Recognition of an amidase family protein by a helical minibinder

The surface that the binder covered was largely helical, a patch of aromatic and aliphatic side chains bordered by arginines and glutamates. It belonged to an amidase family protein from Acidovorax sp. SRB_24. All structures and binding effects described here were computed, and none was measured.

Target sequence, possibly a single domain: TVEDAALFSFGLHGVRLTQSVALRPRLAVCMSKQWEHARPEMVEAIEQLAAQAQRDGAHVVRIQLPEDIEALVEMQPRLFAFEARQSLAHERAHHSGRFSTRLQQRLAGGEGITPQEYLDMRQRAARARQAVQALFADVDGLLYPPAEGEADKGLKDSGSPRFGALWSLLHLPCISLPIARGPQGLPMGTQVIGAYGDDER

Starting binder, 75 residues: SAEKVEELKRKIEIARATKDPDDMLSAFAAYHEALKDANEEEKKVLSKLFDEMLELLDDILQMPFHAAGINIDNN

Computed backbone of the complex, before any changes:
Amino acid sequence: TVEDAALFSFGLHGVRLTQSVALRPRLAVCMSKQWEHARPEMVEAIEQLAAQAQRDGAHVVRIQLPEDIEALVEMQPRLFAFEARQSLAHERAHHSGRFSTRLQQRLAGGEGITPQEYLDMRQRAARARQAVQALFADVDGLLYPPAEGEADKGLKDSGSPRFGALWSLLHLPCISLPIARGPQGLPMGTQVIGAYGDDER
Amino acid sequence: SAEKVEELKRKIEIARATKDPDDMLSAFAAYHEALKDANEEEKKVLSKLFDEMLELLDDILQMPFHAAGINIDNN
């Protein structure tokens, strides 16, 4: 369809802008534990997209998201809250009235972390960020579900935190594009994660 | 000093643009450096900047759930 052509052209166009050579992009279907929550129609839509891309000349592989990278989703918010609490220890003790109730609750997520746990989390986070570069050594873009299935009607719903939080936390460019329709005729998309917005950093 | 206050403003703008936890922490460090030699006028500016930093901190602490365009604060 027009939507399928636009999606595919966008992905290929983005790859060509960053490599100026062959029109054969390298794509990976990025597997992770979160795929257990993707409905069969979402899985099929992404597999069909990958198969079509391969027929159109792309190099398509399947990779497993390294466990260290996947674990970062749960670990980084706690790590940051701990660090923020430490940075603001004086202000929290002497100017607590300046902190809203909501902010105090969010910072509490950093409680109970020992110095040893903090150092371990720091090293794991650093290794995870380095490992992200390895994902793009052999591929130009990753395909990943944006949600469990087709979009819900009439509500603000661009995806699920389960599927989107990681890429945001890693500061990778991520676009959710429509690729198919579900059993009820509602749109289904894919996330396309790239490294090429990162070249400028 | 005036130089340290300007450096803090720059770091806050960077953190506002990136929403990166490390940039936010760097801004807090710059705030504490600026306090060390702040005169009374600079302390007033720093107090306003601190409030801005707390608002930004709150935004960043919830950002992973908002980056996918899903509003989870309503629950």
């Amino acid at each position: 369809t027009v939507e399928d052509a636009a999606l595919f052209s966008f992905g290929l166009h983005g790859v060509r802008l960053t490599q100026s050579v062959a029109l054969r992009p390298r794509l990976a279907v990025c597997m992770s534990k979160q795929w257990e929550h993707a409905r069969p129609e979402m899985v099929e839509a992404i597999e069909q997209l990958a198969a079509q891309a391969q027929r159109d000349g792309a190099h398509v592989v399947r990779i497993q998201l390294p466990e260290d990278i996947e674990a970062l989703v749960e670990m980084q918010p706690r790590l940051f809250a701990f660090e923020a609490r430490q940075s603001l220890a004086h202000e929290r003790a002497h100017h607590s009235g300046r902190f809203s109730t909501r902010l105090q609750q969010r910072l509490a997520g950093g409680e109970g972390i020992t110095p040893q746990e903090y150092l371990d989390m720091r090293q794991r986070a650093a290794r995870a960020r380095q490992a992200v570069q390895a994902l793009f050594a052999d591929v130009d873009g990753l395909l990943y579900p944006p949600a469990e299935g087709e979009a819900d009607k009439g509500l603000k719903d661009s995806g699920s935190p389960r599927f989107g939080a990681l890429w945001s936390l890693l500061h990778l460019p991520c676009i959710s594009l429509p690729i198919a329709r579900g059993p009820q005729g509602l749109p289904m998309g894919t996330q396309v994660i790239g490294a090429y917005g990162d070249d400028e950093r | 000093s005036a130089e340290k206050v300007e450096e803090l403003k720059r770091k806050i703008e960077i953190a506002r643009a990136t929403k990166d936890p490390d940039d936010m922490l760097s801004a807090f460090a710059a705030y504490h450096e600026a306090l060390k030699d702040a005169n009374e006028e600079e302390k007033k500016v720093l107090s306003k900047l601190f409030d801005e930093m707390l608002e930004l901190l709150d935004d960043i602490l919830q950002m992973p759930f908002h980056a996918a365009g899903i509003n989870i604060d309503n629950n």

The starting design laid its second and third helices across this patch. Each trial altered the best design so far, and because substitutions came in groups, explanations for any single one are inferences.

The first trial combined F28L and H32L in the second helix with S47D and L54M in the third. F28 had touched target S87 and L88, H32 and S47 had hydrogen-bonded to target E91 and R98 respectively, and L54 had lain against target R98, F99 and L103. With these substitutions, the binder was predicted to bind much less avidly. No reliable binding arrangement emerged. Leucine cannot replace histidine's hydrogen bond, which may have contributed.

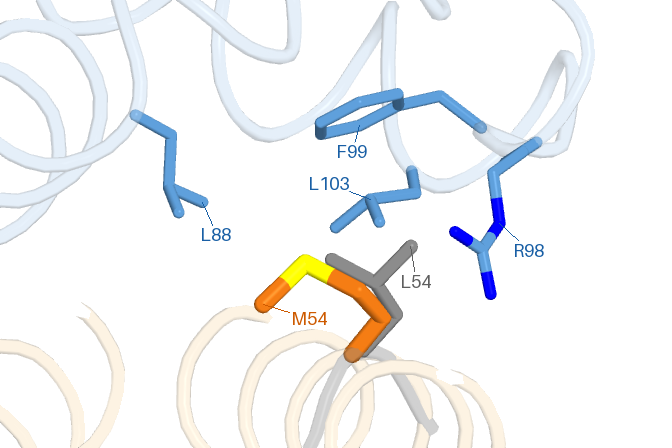
L54M near target L88, R98, F99 and L103, with the variant overlaid on the earlier pose (old side chain gray, new orange, target blue). Dashes in these pictures mark polar contacts in a single prediction; the text counts only contacts that most of the models share.

Next came D58E, Q62K and P64V, all in the third helix. D58 had touched target L103 and formed a salt bridge with target R106, Q62 had hydrogen-bonded to that arginine, and P64 had grazed target A165. The predicted outcome was a more stable complex, and this became the best design so far. The longer E58 kept the salt bridge and reached target S100 and R102, while V64 settled on target P77. Removing proline may also have steadied the helix. K62 put a positive charge near target R106, a cost apparently outweighed.

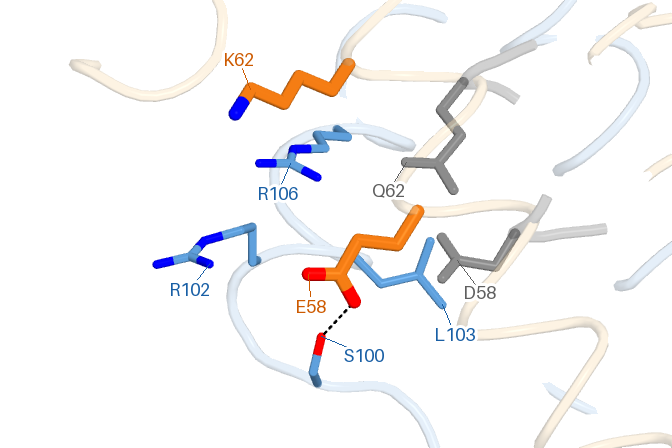
D58E and Q62K with target S100, R102, L103 and R106.

H32Y, L61D and K62Q followed. H32 had bonded to target E91, L61 had nestled among target F80, A81, R106 and L107, and K62 had lain beside R106. The modelled hold on the target became far looser, with no dependable pose. Burying aspartate among mostly nonpolar groups was a likely cause, since a charge is costly to strip of water.

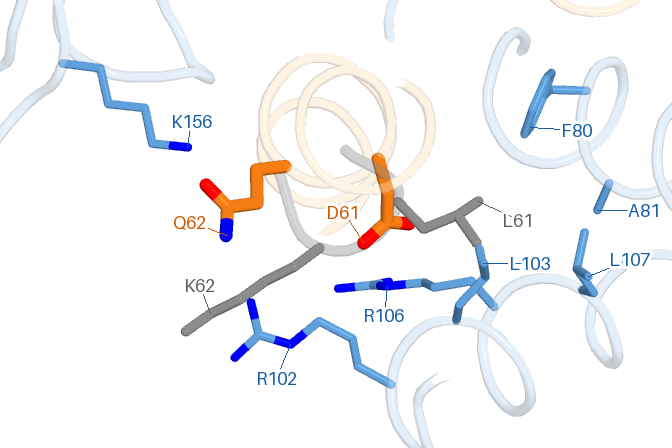
L61D and K62Q with target F80, A81, R106 and L107.

The fourth trial made L25F, F50I, E58Q and I72T. L25 had rested on target F80, E83 and A84, and F50 on target L88, E91 and R98. E58 and the loop residue I72 had both met target R106. This variant was expected to bind far less avidly. F25 kept the same neighbors, but I50 retained only target R98, Q58 lacked the salt bridge, and T72 made no lasting contact. Lost aromatic coverage and charge pairing plausibly added up.

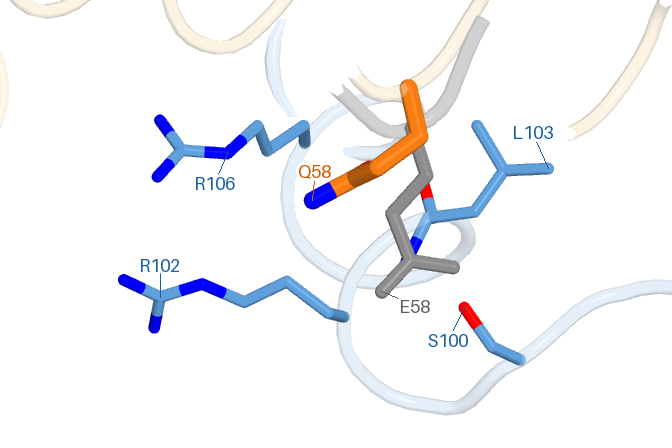
E58Q with target S100, R102, L103 and R106.

F50P, E58R and A67V altered the ring beside target L88, the acid paired with target R106, and an alanine touching target P161. Together they were predicted to destabilize the complex greatly, and no convincing pose was found. Proline probably disturbed the third helix, while arginine would have turned an attraction into a repulsion.

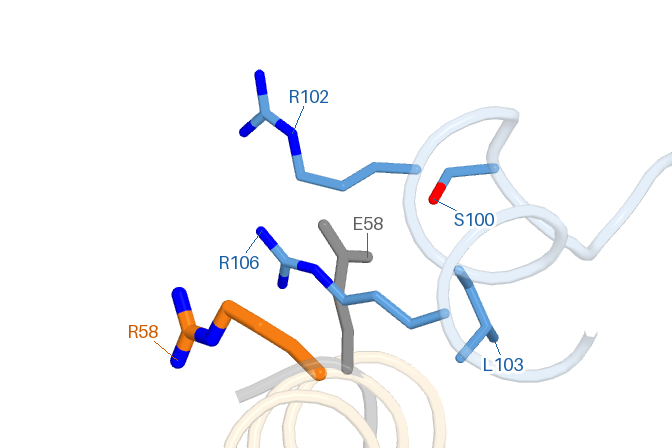
E58R near target R102 and R106, overlaid on the earlier pose.

The sixth trial introduced L57F, V64F, A67R and I72V. L57 had sat against target F80, A84 and L103, while V64, A67 and I72 had touched target P77, P161 and R106 respectively. The computed hold was much looser. F57 additionally reached target L88 and L107, and F64 stayed on P77, but R67 and V72 had no stable partners. Binder L61 also lost target A81, so the larger rings may have displaced neighboring contacts.

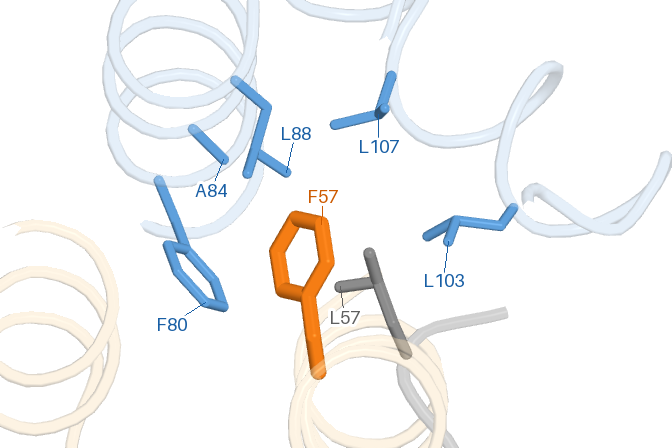
L57F with target F80, A84, L88, L103 and L107.

L57K, L61Q, V64S and I72Y replaced both leucines on target F80, the valine on target P77 and the isoleucine on target R106. With these, predicted binding was far less avid, and the binder had no well-defined placement. Polar side chains presumably matched this greasy stretch of the target poorly.

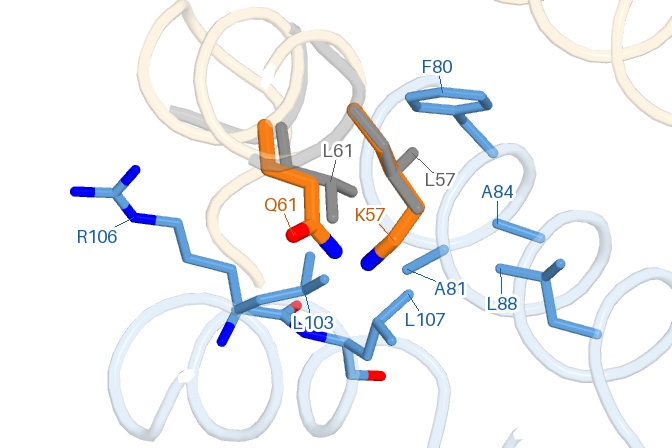
L61Q and L57K near target F80, L103 and L107, overlaid on the earlier pose.

L25F, L57F and L61V exchanged leucines around target F80 for other nonpolar residues. The modelled complex was strongly destabilized. F25 kept its partners and F57 again spread to target L88 and L107, but the shorter V61 no longer reached target A81 or L107. Binder M24 lost target F80, and binder L54 lost target L103. Shape seemed to matter here as well as hydrophobicity.

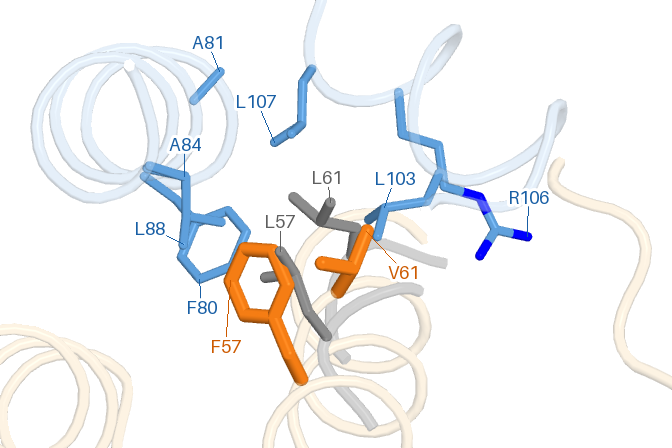
L57F and L61V with target F80, A81, L103 and L107.

The ninth trial brought H32N, I60L, L61M and F65I. H32 had bonded to target E91, I60 and L61 had shared target F80, and F65 had covered target P77, A81 and G109. The predicted hold loosened sharply, leaving no trustworthy pose. These were fairly mild changes, and the contacts did not reveal which mattered.

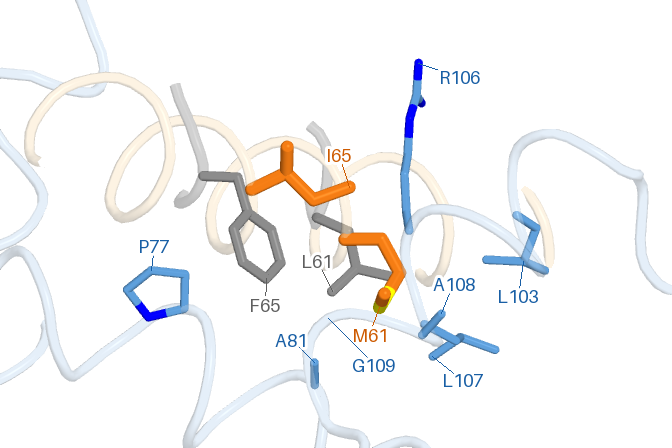
L61M and F65I near target P77, A81 and L107, overlaid on the earlier pose.

D22E, F50E, D59Y and L61M came next. D22 had lain near the like-charged target E83, D59 had brushed target R106, and F50 and L61 had lain against target L88 and F80 respectively. The binder was expected to bind much less avidly, and its position was uncertain. E50 would have traded a packed ring for an acid close to target E91, a plausible penalty.

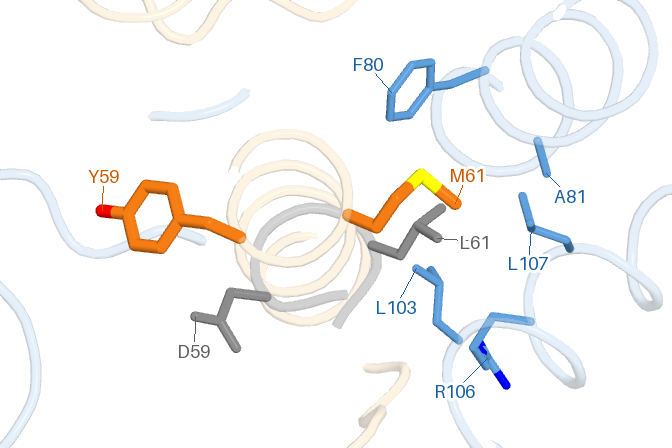
L61M and D59Y with target F80, A81, R106 and L107.

E58L, F65Y and A68R changed the salt-bridge partner of target R106, the ring on target P77, A81 and G109, and an alanine against target V73 and P77. The computed outcome was a far less stable complex without a credible pose. Leucine could not pair with arginine, and R68 may have been too bulky for alanine's place.

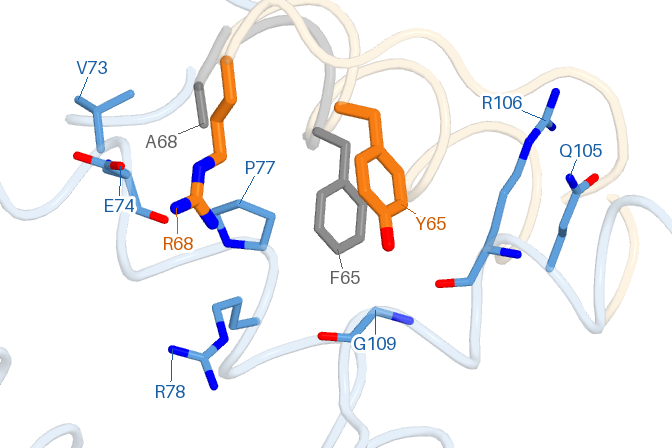
F65Y and A68R near target V73, P77 and G109, overlaid on the earlier pose.

The twelfth trial made D22M, F50H, K62R and I72L. D22 had neighbored target E83, F50 had spanned target L88, E91 and R98, and K62 and I72 had touched target R106. The modelled hold was far looser. H50 hydrogen-bonded to E91 but gave up L88 and R98, which suggested that a polar bond was poor compensation for broad packing. M22 and L72 only skimmed the target, and R62 remained beside a like charge.

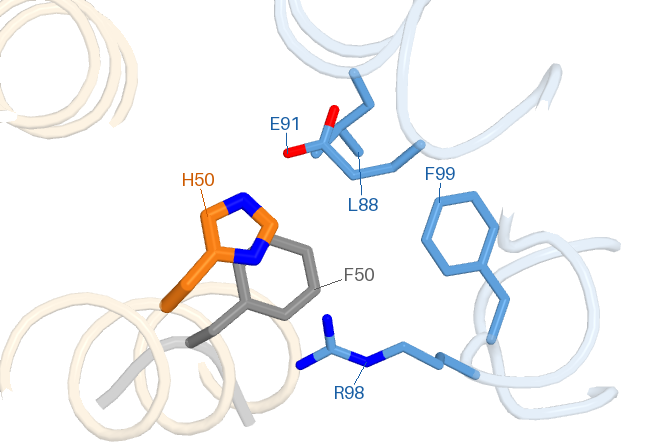
F50H with target L88, E91, R98 and F99.

M24E, L25F, A68V and N75Y involved residues on target F80 (M24 and L25), the alanine on target V73 and P77, and the binder's C-terminal residue, which grazed target Q105. With them, binding was predicted to be much less avid, and no clear pose resulted. A charge beside the target's aromatic ring, or crowding at binder position 68, could have been responsible.

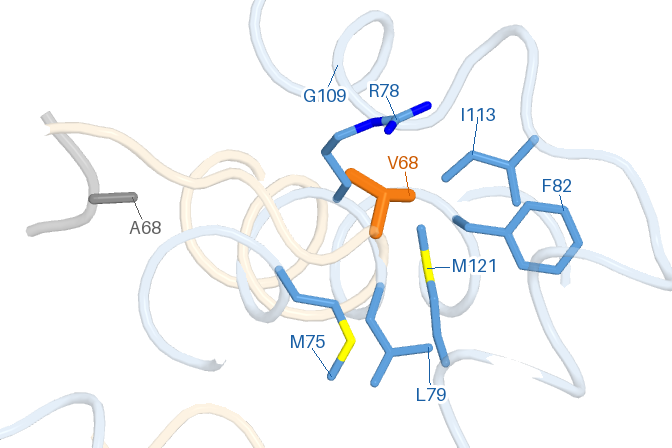
A68V near target M75, R78 and L79, overlaid on the earlier pose.

L57I, L61Q and D73Q altered the leucine pair on target F80 and a loop aspartate salt-bridged to target R106. They were predicted to destabilize the complex severely, and the binder found no definite position. Glutamine probably suited the nonpolar site of L61 poorly, and the loop's ion pair was forfeited too.

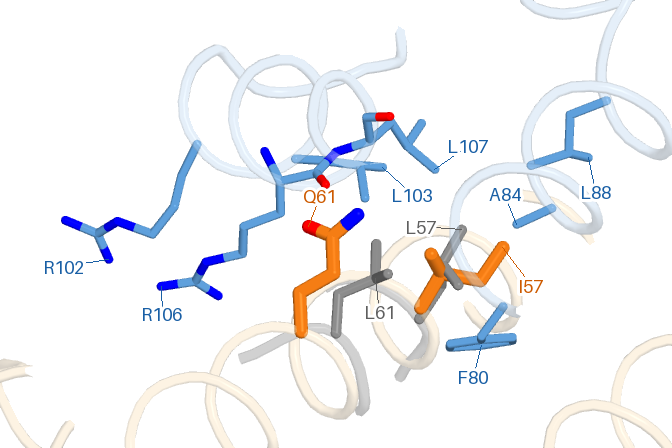
L61Q and L57I near target F80, A84 and L107, overlaid on the earlier pose.

M63L, F65E, H66S and A67M reworked the end of the third helix. M63 and A67 had touched target P161, F65 had covered target P77, A81 and G109, and H66 had just reached target R162. The predicted hold became tighter, and this replaced the second trial's variant as the best design so far. M67 extended across target Q34, V73, R162, A165 and L166, with a backbone hydrogen bond to Q34. E65 formed a salt bridge with target R106, while L63 leaned on target R162 and S66 hydrogen-bonded to it. The wider footprint and added charge pairing likely outweighed the loss of hydrogen bonds from binder E58.

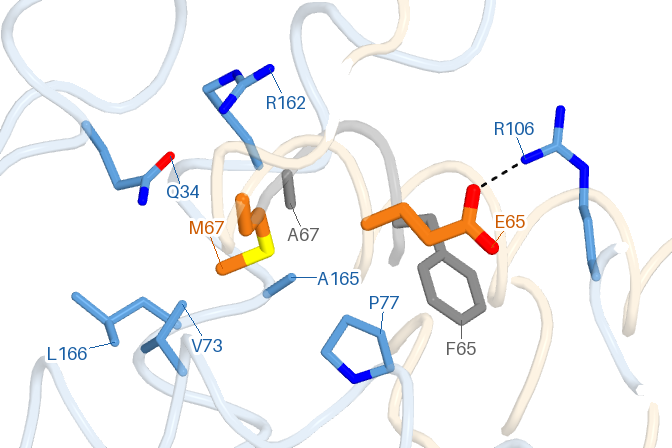
A67M and F65E with target Q34, V73, P77, R106, R162, A165 and L166.

That design then received D20N, L25D, L57F and K62R. The loop residue D20 had touched target S168, L25 and L57 had flanked target F80, and K62 had lain near target R102 and R106. The variant was expected to bind less avidly and was set aside. N20 hydrogen-bonded to target S168 and H171, and F57 added target L107. However, D25 left F80 and faced the negative target E83, R62 still met positive charges, and binder E58 lost its salt bridge. Poorer packing and charge matching probably erased the gains.

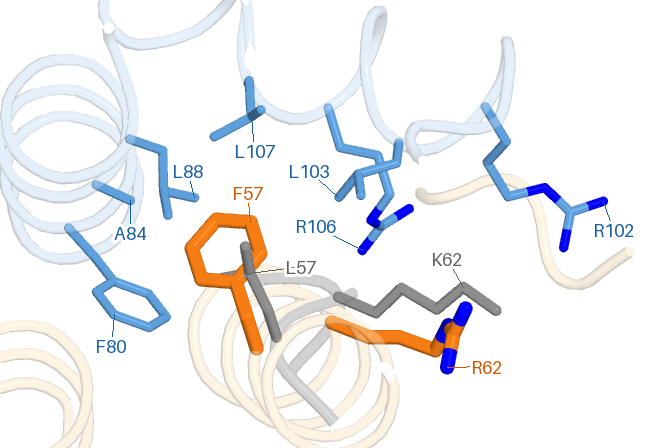
L57F and K62R with target F80, R102, R106 and L107.

The best design overall came from the fifteenth trial and carried D58E, Q62K, M63L, P64V, F65E, H66S and A67M. It was predicted to bind far better than the start, with a confidently modelled interface.

Final binder: SAEKVEELKRKIEIARATKDPDDMLSAFAAYHEALKDANEEEKKVLSKLFDEMLELLEDILKLVESMAGINIDNN

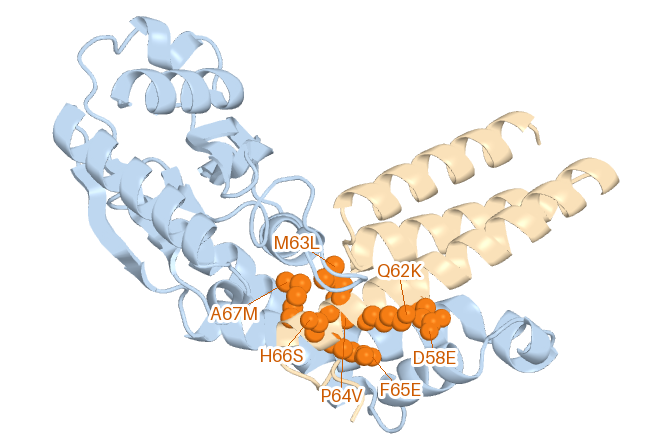
The final complex, with the target pale blue, the binder pale orange and side chains differing from the start as orange spheres.

For this target, the predictions favored a nonpolar center around target F80, supplied by binder P21, M24, L25, L57, I60 and L61, with L54 on neighboring target F99 and L103. At one edge they favored binder F50 against target L88, with H32 bonding to target E91 and S47 and D51 engaging target R98. Further along, they favored glutamates at binder positions 58 and 65 for target R106, valine at 64 on target P77, serine at 66 for target R162, and a long nonpolar side chain at 67 reaching target V73, A165 and L166.

They disfavored variants that put polar or charged residues into the center, swapped its leucines for aromatic rings, replaced F50 or L61, or removed the acid at 58. These preferences came from grouped substitutions, so the share of each position remained uncertain.